Biochemist: The target is an EthD domain-containing protein.

Target sequence: MYKLMVLYPHPADPQAFKAYYVNQHLPMARKLDGMLRFDYAFPEPLGDATSPWFCIFQAYFPDQATLLTALQSPTGKALAADVPNYSPNGATLLHAFIQE

Starting minibinder: QEKITIKKEVEEKDNQKKYTYYLYDENGKLLAEIIVITEKDKDGKLTKFSMSSLIQANNNPDAHYKIIQFMIDLLREGQRRLQ

Predicted complex (target, then binder):
């Protein structure tokens, strides 16, 4: 199993991010072909440390080829183009084979 | 329209090669780092291909598209060589 991780930095307006992300962006993300499931979270730090990440999105795929093909699909392209509408500071994308 | 500059580094030890691809926009900003690791047996046949990356999405969907296509091309070639 393979995963995509999308890490979002802190936005200037967290409530605007959450509203757009949950109500506009994620409904489109649910249509991504080949994706087994996704989850997302707004992490809270342990102790006094500050996290560099406001939001973490994870999507799960059977393999790396299925993930990359999904990112190049019309839906994948639309998702990438939508990022500036809620995260003007961009996003960091990582992908990894899931270890057990 | 977006021009992507690719710089490639190769590290080789024993039967393993590590390729590091640095992809930059036209202003020199790093957009992605892609790492490919290959291994070969004594006959020169590819026995391992793995790819990992870190992508800094920007406000340029054309650049993002080109980075993903570059990775797809790398993966297809690696999978072909493993067969």
């Amino acid at each position: 199993m393979y995963k995509l991780m999308v890490l979002y930095p802190h936005p200037a307006d967290p409530q605007a991010f959450k509203a757009y992300y949950v109500n506009q962006h994620l409904p489109m993300a649910r249509k991504l072909d080949g994706m087994l499931r996704f989850d997302y979270a707004f992490p809270e730090p342990l102790g006094d440390a500050t996290s560099p990440w406001f939001c973490i999105f994870q999507a799960y795929f059977p393999d790396q080829a299925t993930l990359l093909t999904a990112l190049q699909s019309p839906t994948g392209k639309a998702l990438a183009a939508d990022v500036p509408n809620y995260s003007p500071n961009g996003a960091t994308l990582l992908h990894a084979f899931i270890q057990e | 329209q977006e021009k992507i500059t690719i710089k490639k580094e190769v590290e080789e030890k024993d039967n393993q090669k590590k390729y590091t691809y640095y992809l930059y926009d036209e202003n020199g900003k790093l957009l992605a780092e892609i790492i490919v690791i290959t291994e070969k047996d004594k006959d020169g046949k590819l026995t391992k291909f793995s790819m990992s990356s870190l992508i800094q999405a920007n406000n340029n969907p054309d650049a993002h598209y080109k980075i993903i296509q570059f990775m797809i091309d790398l993966l297809r070639e690696g999978q072909r060589r493993l067969q």

Structural biologist: All structures and binding changes here are computed predictions for each variant, not measurements.

Biochemist: Is binding to the target worse or better with I to F at position 68 of the binder?

Structural biologist: Worse, by prediction. This isoleucine in the binder's helix rests against the target's L71 and Q72. The mutant cannot be placed reliably on the target, perhaps because the ring fits poorly.

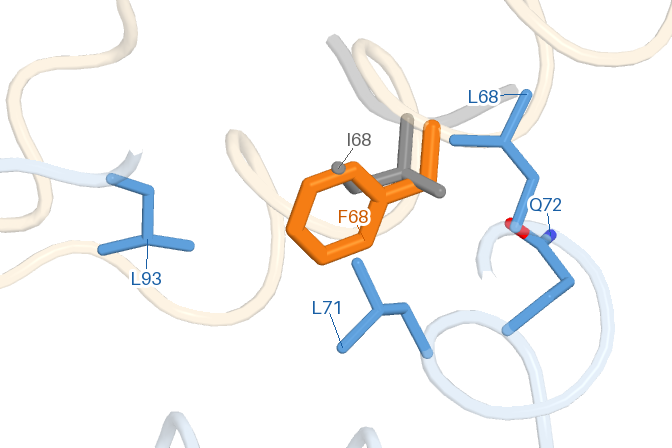
I to F at position 68, with the old side chain gray, the new one orange, and target residues L68, L71, Q72 and L93 blue. Dashes in these pictures mark polar contacts in a single prediction; the description keeps to bonds found in a majority of the models.

Biochemist: Evaluate Q to M at position 79: better binder, worse binder, or equivalent?

Structural biologist: A worse binder in the model. This helix glutamine only grazes the target's A65, and the mutant's placement is uncertain, so the contacts don't explain the loss.

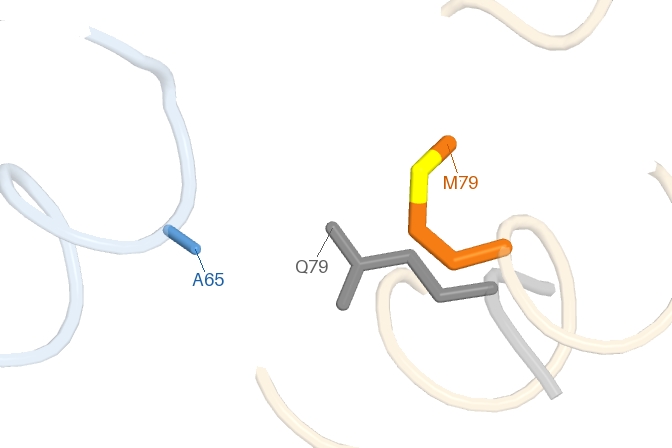
Q to M at position 79, beside target A65.

Biochemist: Q to L at position 69 would impair recognition of the target. True?

Structural biologist: True, recognition is predicted to suffer. The glutamine hydrogen-bonds from the helix to the target's Q72. A leucine side chain cannot do that, which may be why no dependable complex emerges.

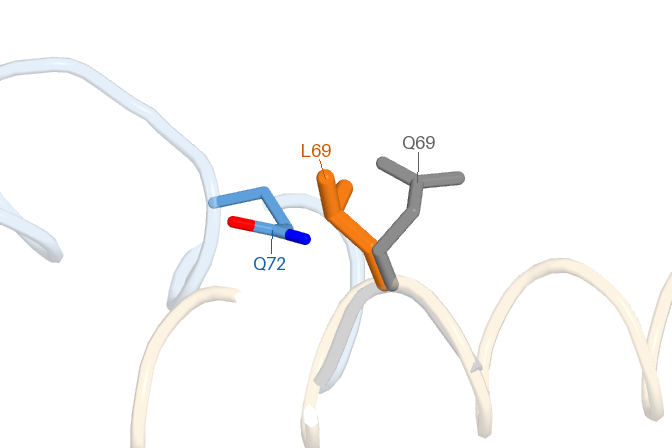
Q to L at position 69, with the mutant overlaid on the earlier design's pose beside target Q72.

Biochemist: Is the mutant with I to Y at position 68 likely to gain or lose affinity?

Structural biologist: It is expected to lose affinity. Isoleucine's fit against the target's L71 and Q72 gives way to an uncertain arrangement, again suggesting that an aromatic ring is too bulky here.

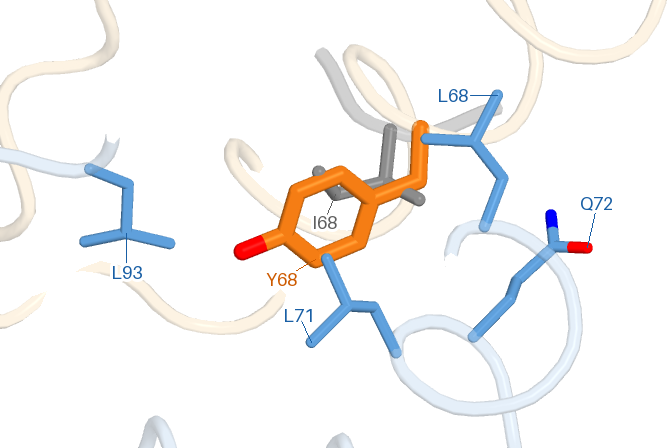
I to Y at position 68, among target L68, L71, Q72 and L93.

Biochemist: What happens to binding when the binder carries Y to M at position 65?

Structural biologist: Predicted binding improves, and this becomes the running best. Both helix residues lie against the target's Q72 and K77, though a backbone hydrogen bond with Q72 disappears. Flexible methionine may settle against those long side chains more easily than a rigid ring.

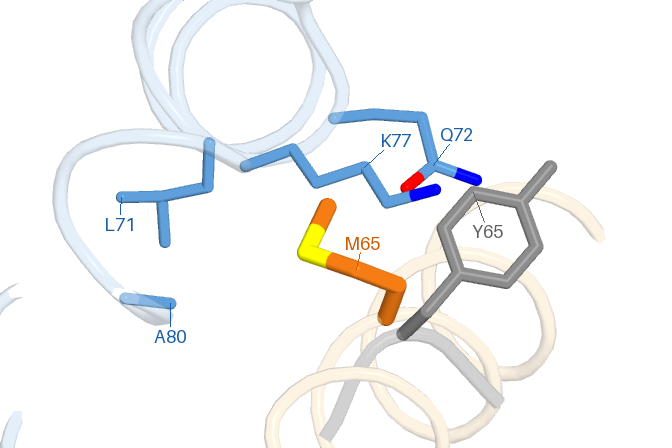
Y to M at position 65, with target L71, Q72, K77 and A80.

Biochemist: Does L to F at position 75 hurt binding?

Structural biologist: Yes, it hurts modelled binding. The ring keeps leucine's contacts with the target's Q64 and A65 and also reaches its L68, but the binder's I68 loses touch with target Q72. The added bulk may nudge the helix out of place.

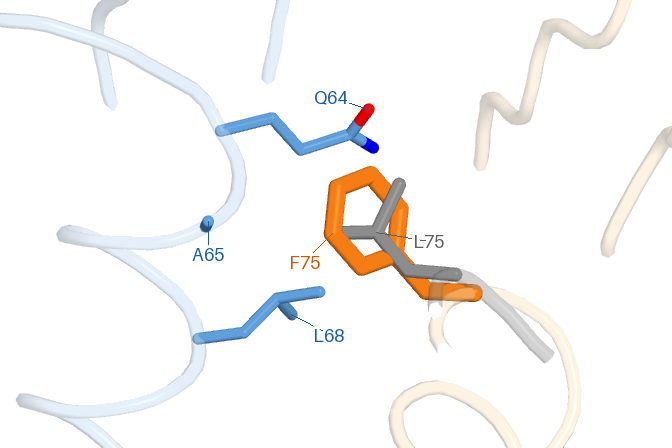
L to F at position 75, against target Q64, A65 and L68.

Biochemist: Is binding worse or better with Q to K at position 56?

Structural biologist: Far worse, the prediction says. This glutamine, on the binder's fourth strand, leans on the target's T92 and hydrogen-bonds to it. The mutant has no trustworthy placement; a charged amine may be a poor substitute for the neutral amide.

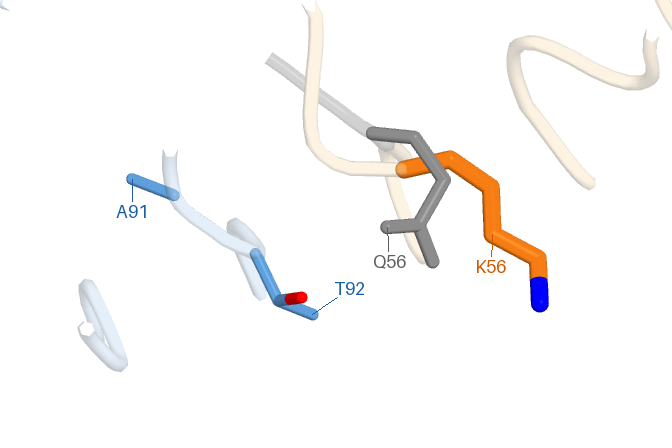
Q to K at position 56, beside target A91 and T92.

Biochemist: Does N to S at position 58 make a better, worse or equivalent binder?

Structural biologist: A worse one, as computed. The loop asparagine merely brushes the target's G90, and the mutant's position on the target is unresolved, leaving the cause unclear.

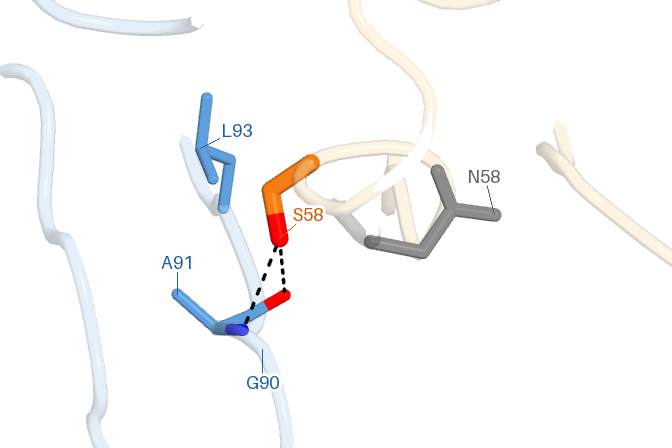
N to S at position 58, near target G90, A91 and L93.

Biochemist: Is it true that Q to Y at position 56 would impair recognition?

Structural biologist: Yes, modelled recognition is impaired, and no clear binding arrangement emerges. Like lysine, tyrosine can form hydrogen bonds, so glutamine's bond with the target's T92 probably depends on its particular reach and shape.

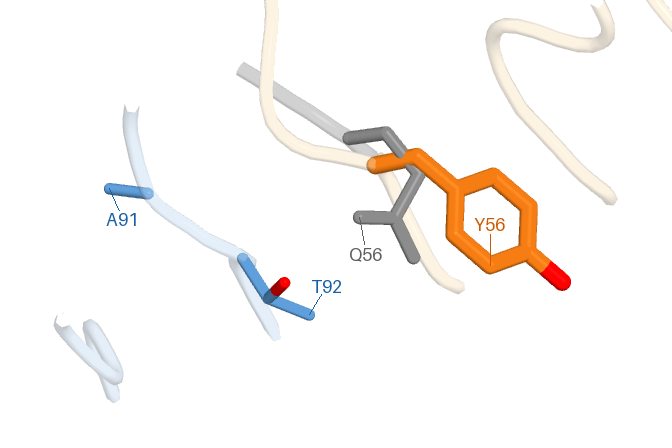
Q to Y at position 56, next to target A91 and T92.

Biochemist: Assess L to G at position 54: is affinity likely to rise or fall?

Structural biologist: It is predicted to fall sharply. The strand leucine covers the target's T92 and L94, whereas the mutant finds no convincing fit. Glycine removes that nonpolar surface and may also loosen the strand.

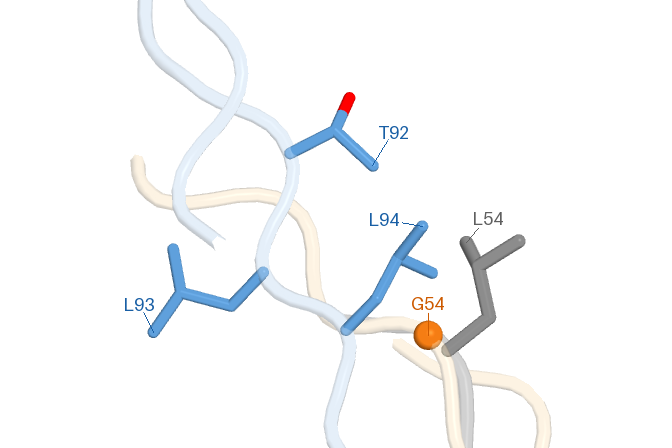
L to G at position 54, with target T92, L93 and L94.

Biochemist: What becomes of binding with H to F at position 64?

Structural biologist: Computed binding improves greatly, making this the running best. The helix histidine touches the target's A80; phenylalanine keeps that contact and reaches its L93 too. The more hydrophobic ring probably suits these nonpolar neighbours. The binder's N59 also gains a hydrogen bond to the backbone of target S87.

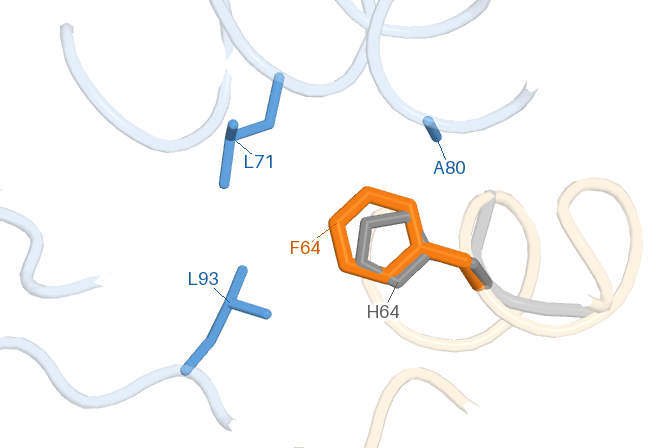
H to F at position 64, among target L71, A80 and L93.

Biochemist: Does K to N at position 29 harm binding?

Structural biologist: No, predicted binding is essentially unchanged. Neither residue makes a lasting target contact from this loop, and the running best keeps lysine.

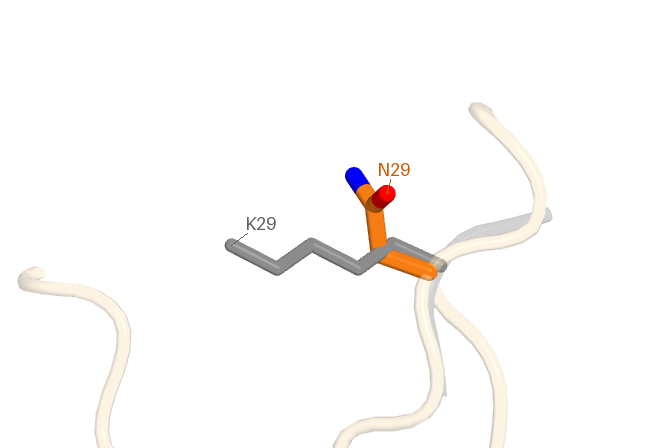
K to N at position 29, with no target residue near enough to draw.

Biochemist: Is binding worse or better with N to G at position 59?

Structural biologist: Better in the model, and the mutation is carried forward. The loop asparagine touches the target's P84 and hydrogen-bonds to its backbone at S87 and P88; glycine only skims its A80 and P84. The binder's P61 trades target A80 for K77, and its M65 loses a backbone hydrogen bond to target Q72, present in the preceding design. These contacts don't explain the gain, though glycine may let the loop turn with less strain.

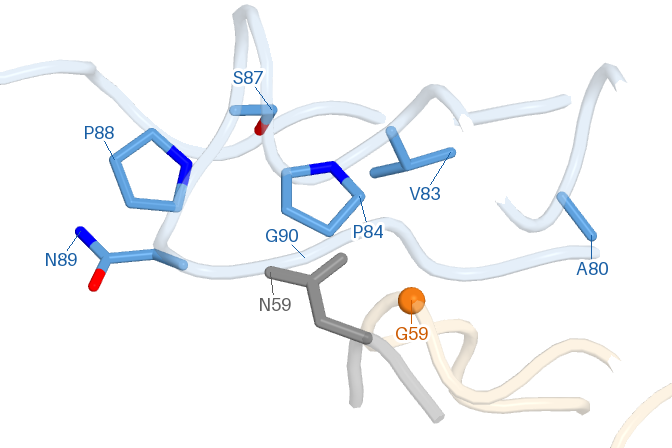
N to G at position 59, with target residues including A80, P84, S87 and P88.

Biochemist: Evaluate A to Y at position 57: better, worse or equivalent?

Structural biologist: A better binder by prediction, and the new running best. Tyrosine preserves the strand's backbone pairing with target A91, adds packing against target A80 and V83, and hydrogen-bonds to the A80 backbone. It seems to fill space that alanine leaves empty. The binder's M65 regains its bond to target Q72, while its Q56 and P61 stop packing against target T92 and K77, respectively.

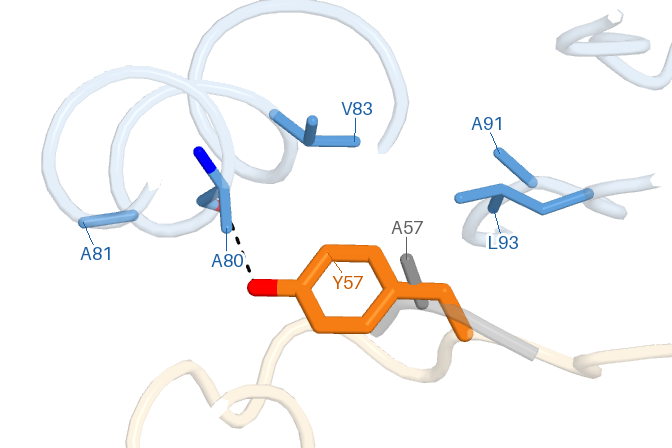
A to Y at position 57, with target A80, A81, V83, A91 and L93.

Biochemist: In this running best, I to F at position 68 would impair recognition. True?

Structural biologist: True, and the predicted loss is large. Isoleucine now meets the target's L68, L71 and Q72, while phenylalanine retains only L71, which suggests a shape mismatch. The binder's Q56 leans on target T92 again, without making up the difference.

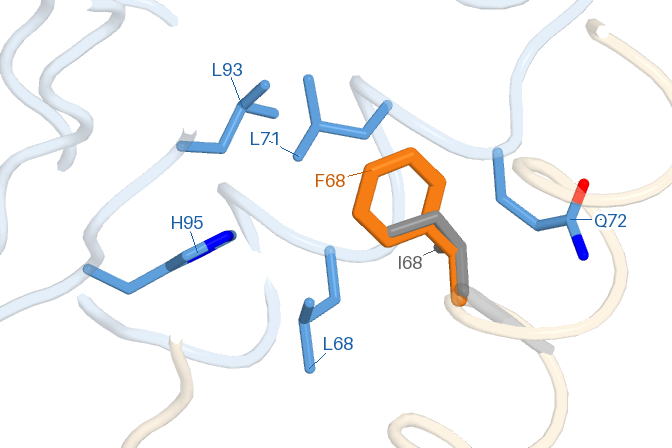
I to F at position 68, amid target L68, L71, Q72, L93 and H95.

Biochemist: Is the mutant with I to L at position 68 likely to gain or lose affinity?

Structural biologist: Likely neither; computed affinity holds, and isoleucine stays. Leucine still meets the target's L71 and Q72, though not its L68, and the binder's M65 loses its backbone bond to target Q72. Similar size and hydrophobicity appear to suffice.

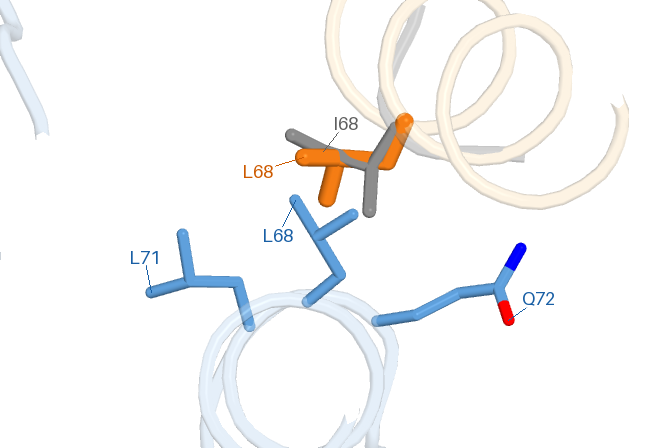
I to L at position 68, against target L68, L71 and Q72.

Biochemist: What happens when the binder carries I to M at position 72?

Structural biologist: Binding is expected to stay level, so the running best stands. Methionine keeps this helix position's contacts with the target's L68 and Q72 and adds its T69. The binder's M65 loses both its packing and its hydrogen bond with target Q72, possibly cancelling any benefit.

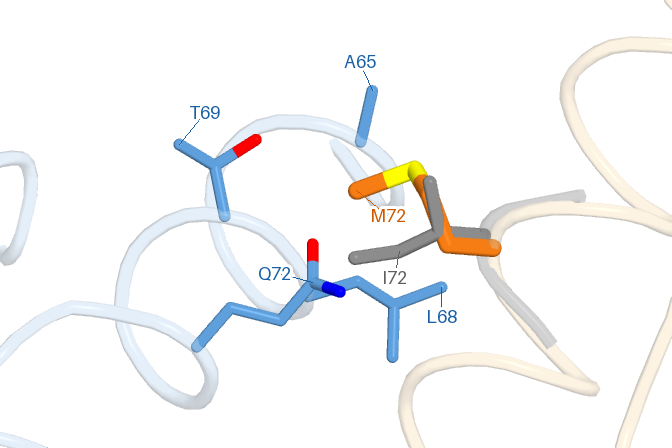
I to M at position 72, with target A65, L68, T69 and Q72.

Biochemist: Does G to Y at position 59 hurt binding?

Structural biologist: Yes, predicted binding weakens. Tyrosine presses against the target's P84, which glycine hardly reaches, and the binder's Q56 regains packing with target T92. A loss despite added contact fits the idea that this loop benefits from glycine's backbone freedom.

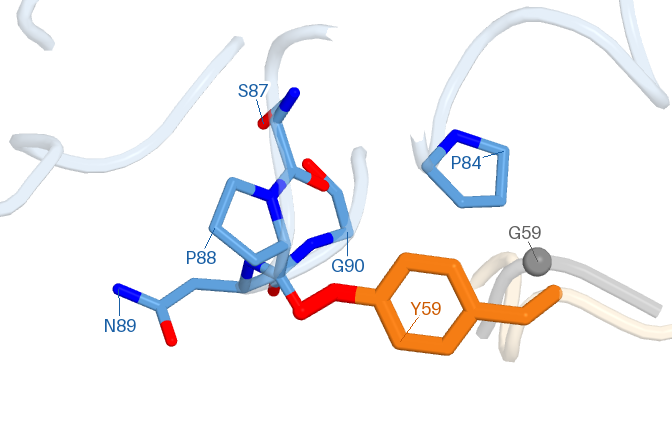
G to Y at position 59, near target P84, S87, P88, N89 and G90.

Biochemist: Is binding worse or better with I to E at position 68?

Structural biologist: Far worse, as modelled. Glutamate still touches the target's L71 and hydrogen-bonds to its Q72, but gives up isoleucine's packing against target L68 and Q72. Elsewhere, the binder's M51 gains a backbone hydrogen bond with target Y2, and its Q56 rests on target T92. The cost of partly burying a charge beside leucines probably outweighs these additions.

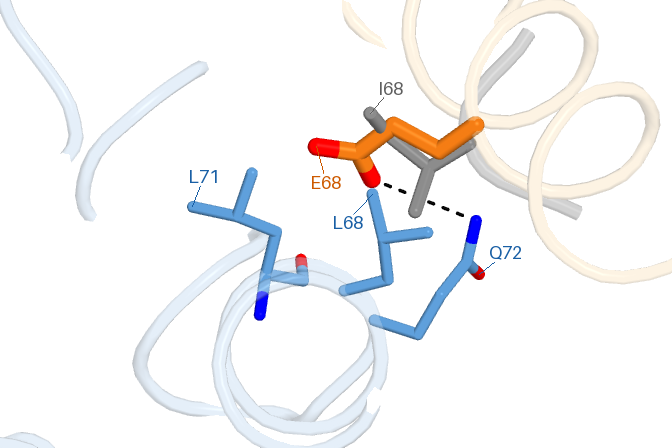
I to E at position 68, beside target L68, L71 and Q72.

Biochemist: Which design comes out best overall?

Structural biologist: The one combining A to Y at position 57, N to G at position 59, H to F at position 64 and Y to M at position 65. It is predicted to bind far better than the start, with a confidently modelled interface.

Its sequence: QEKITIKKEVEEKDNQKKYTYYLYDENGKLLAEIIVITEKDKDGKLTKFSMSSLIQYNGNPDAFMKIIQFMIDLLREGQRRLQ

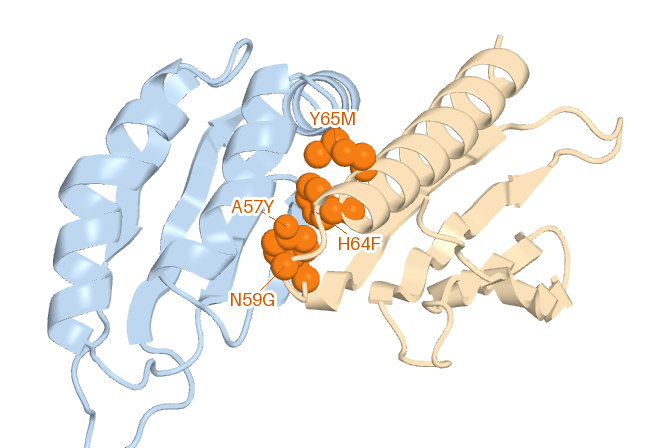
The final complex, with the target pale blue, the binder pale orange, and side chains that differ from the start as orange spheres.

Biochemist: What does this target want from a binder?

Structural biologist: The predictions favor a strand that pairs with the target's own, through backbone bonds from binder I55 and Y57 to target L93 and A91, with binder S53 bonding to target H95. Along it, they favor leucine at 54 against target L94, glutamine at 56 bonding to target T92, and tyrosine at 57 reaching target A80 and V83. The following loop fares best with asparagine at 58 and glycine at 59.

On the binder's helix, they favor nonpolar side chains of fitting size: phenylalanine at 64 against target A80 and L93, methionine at 65 along target Q72 and K77, isoleucine or leucine at 68, isoleucine or methionine at 72, and leucine at 75. Polar contacts accompany these, with binder Q69 bonding to target Q72 and binder D62 forming a salt bridge with target K77.

In the binder, the predictions argue against aromatic rings or a negative charge at 68, phenylalanine at 75, tyrosine at 59, glycine at 54, lysine or tyrosine at 56, and the nonpolar replacements tried for the glutamines at 69 and 79.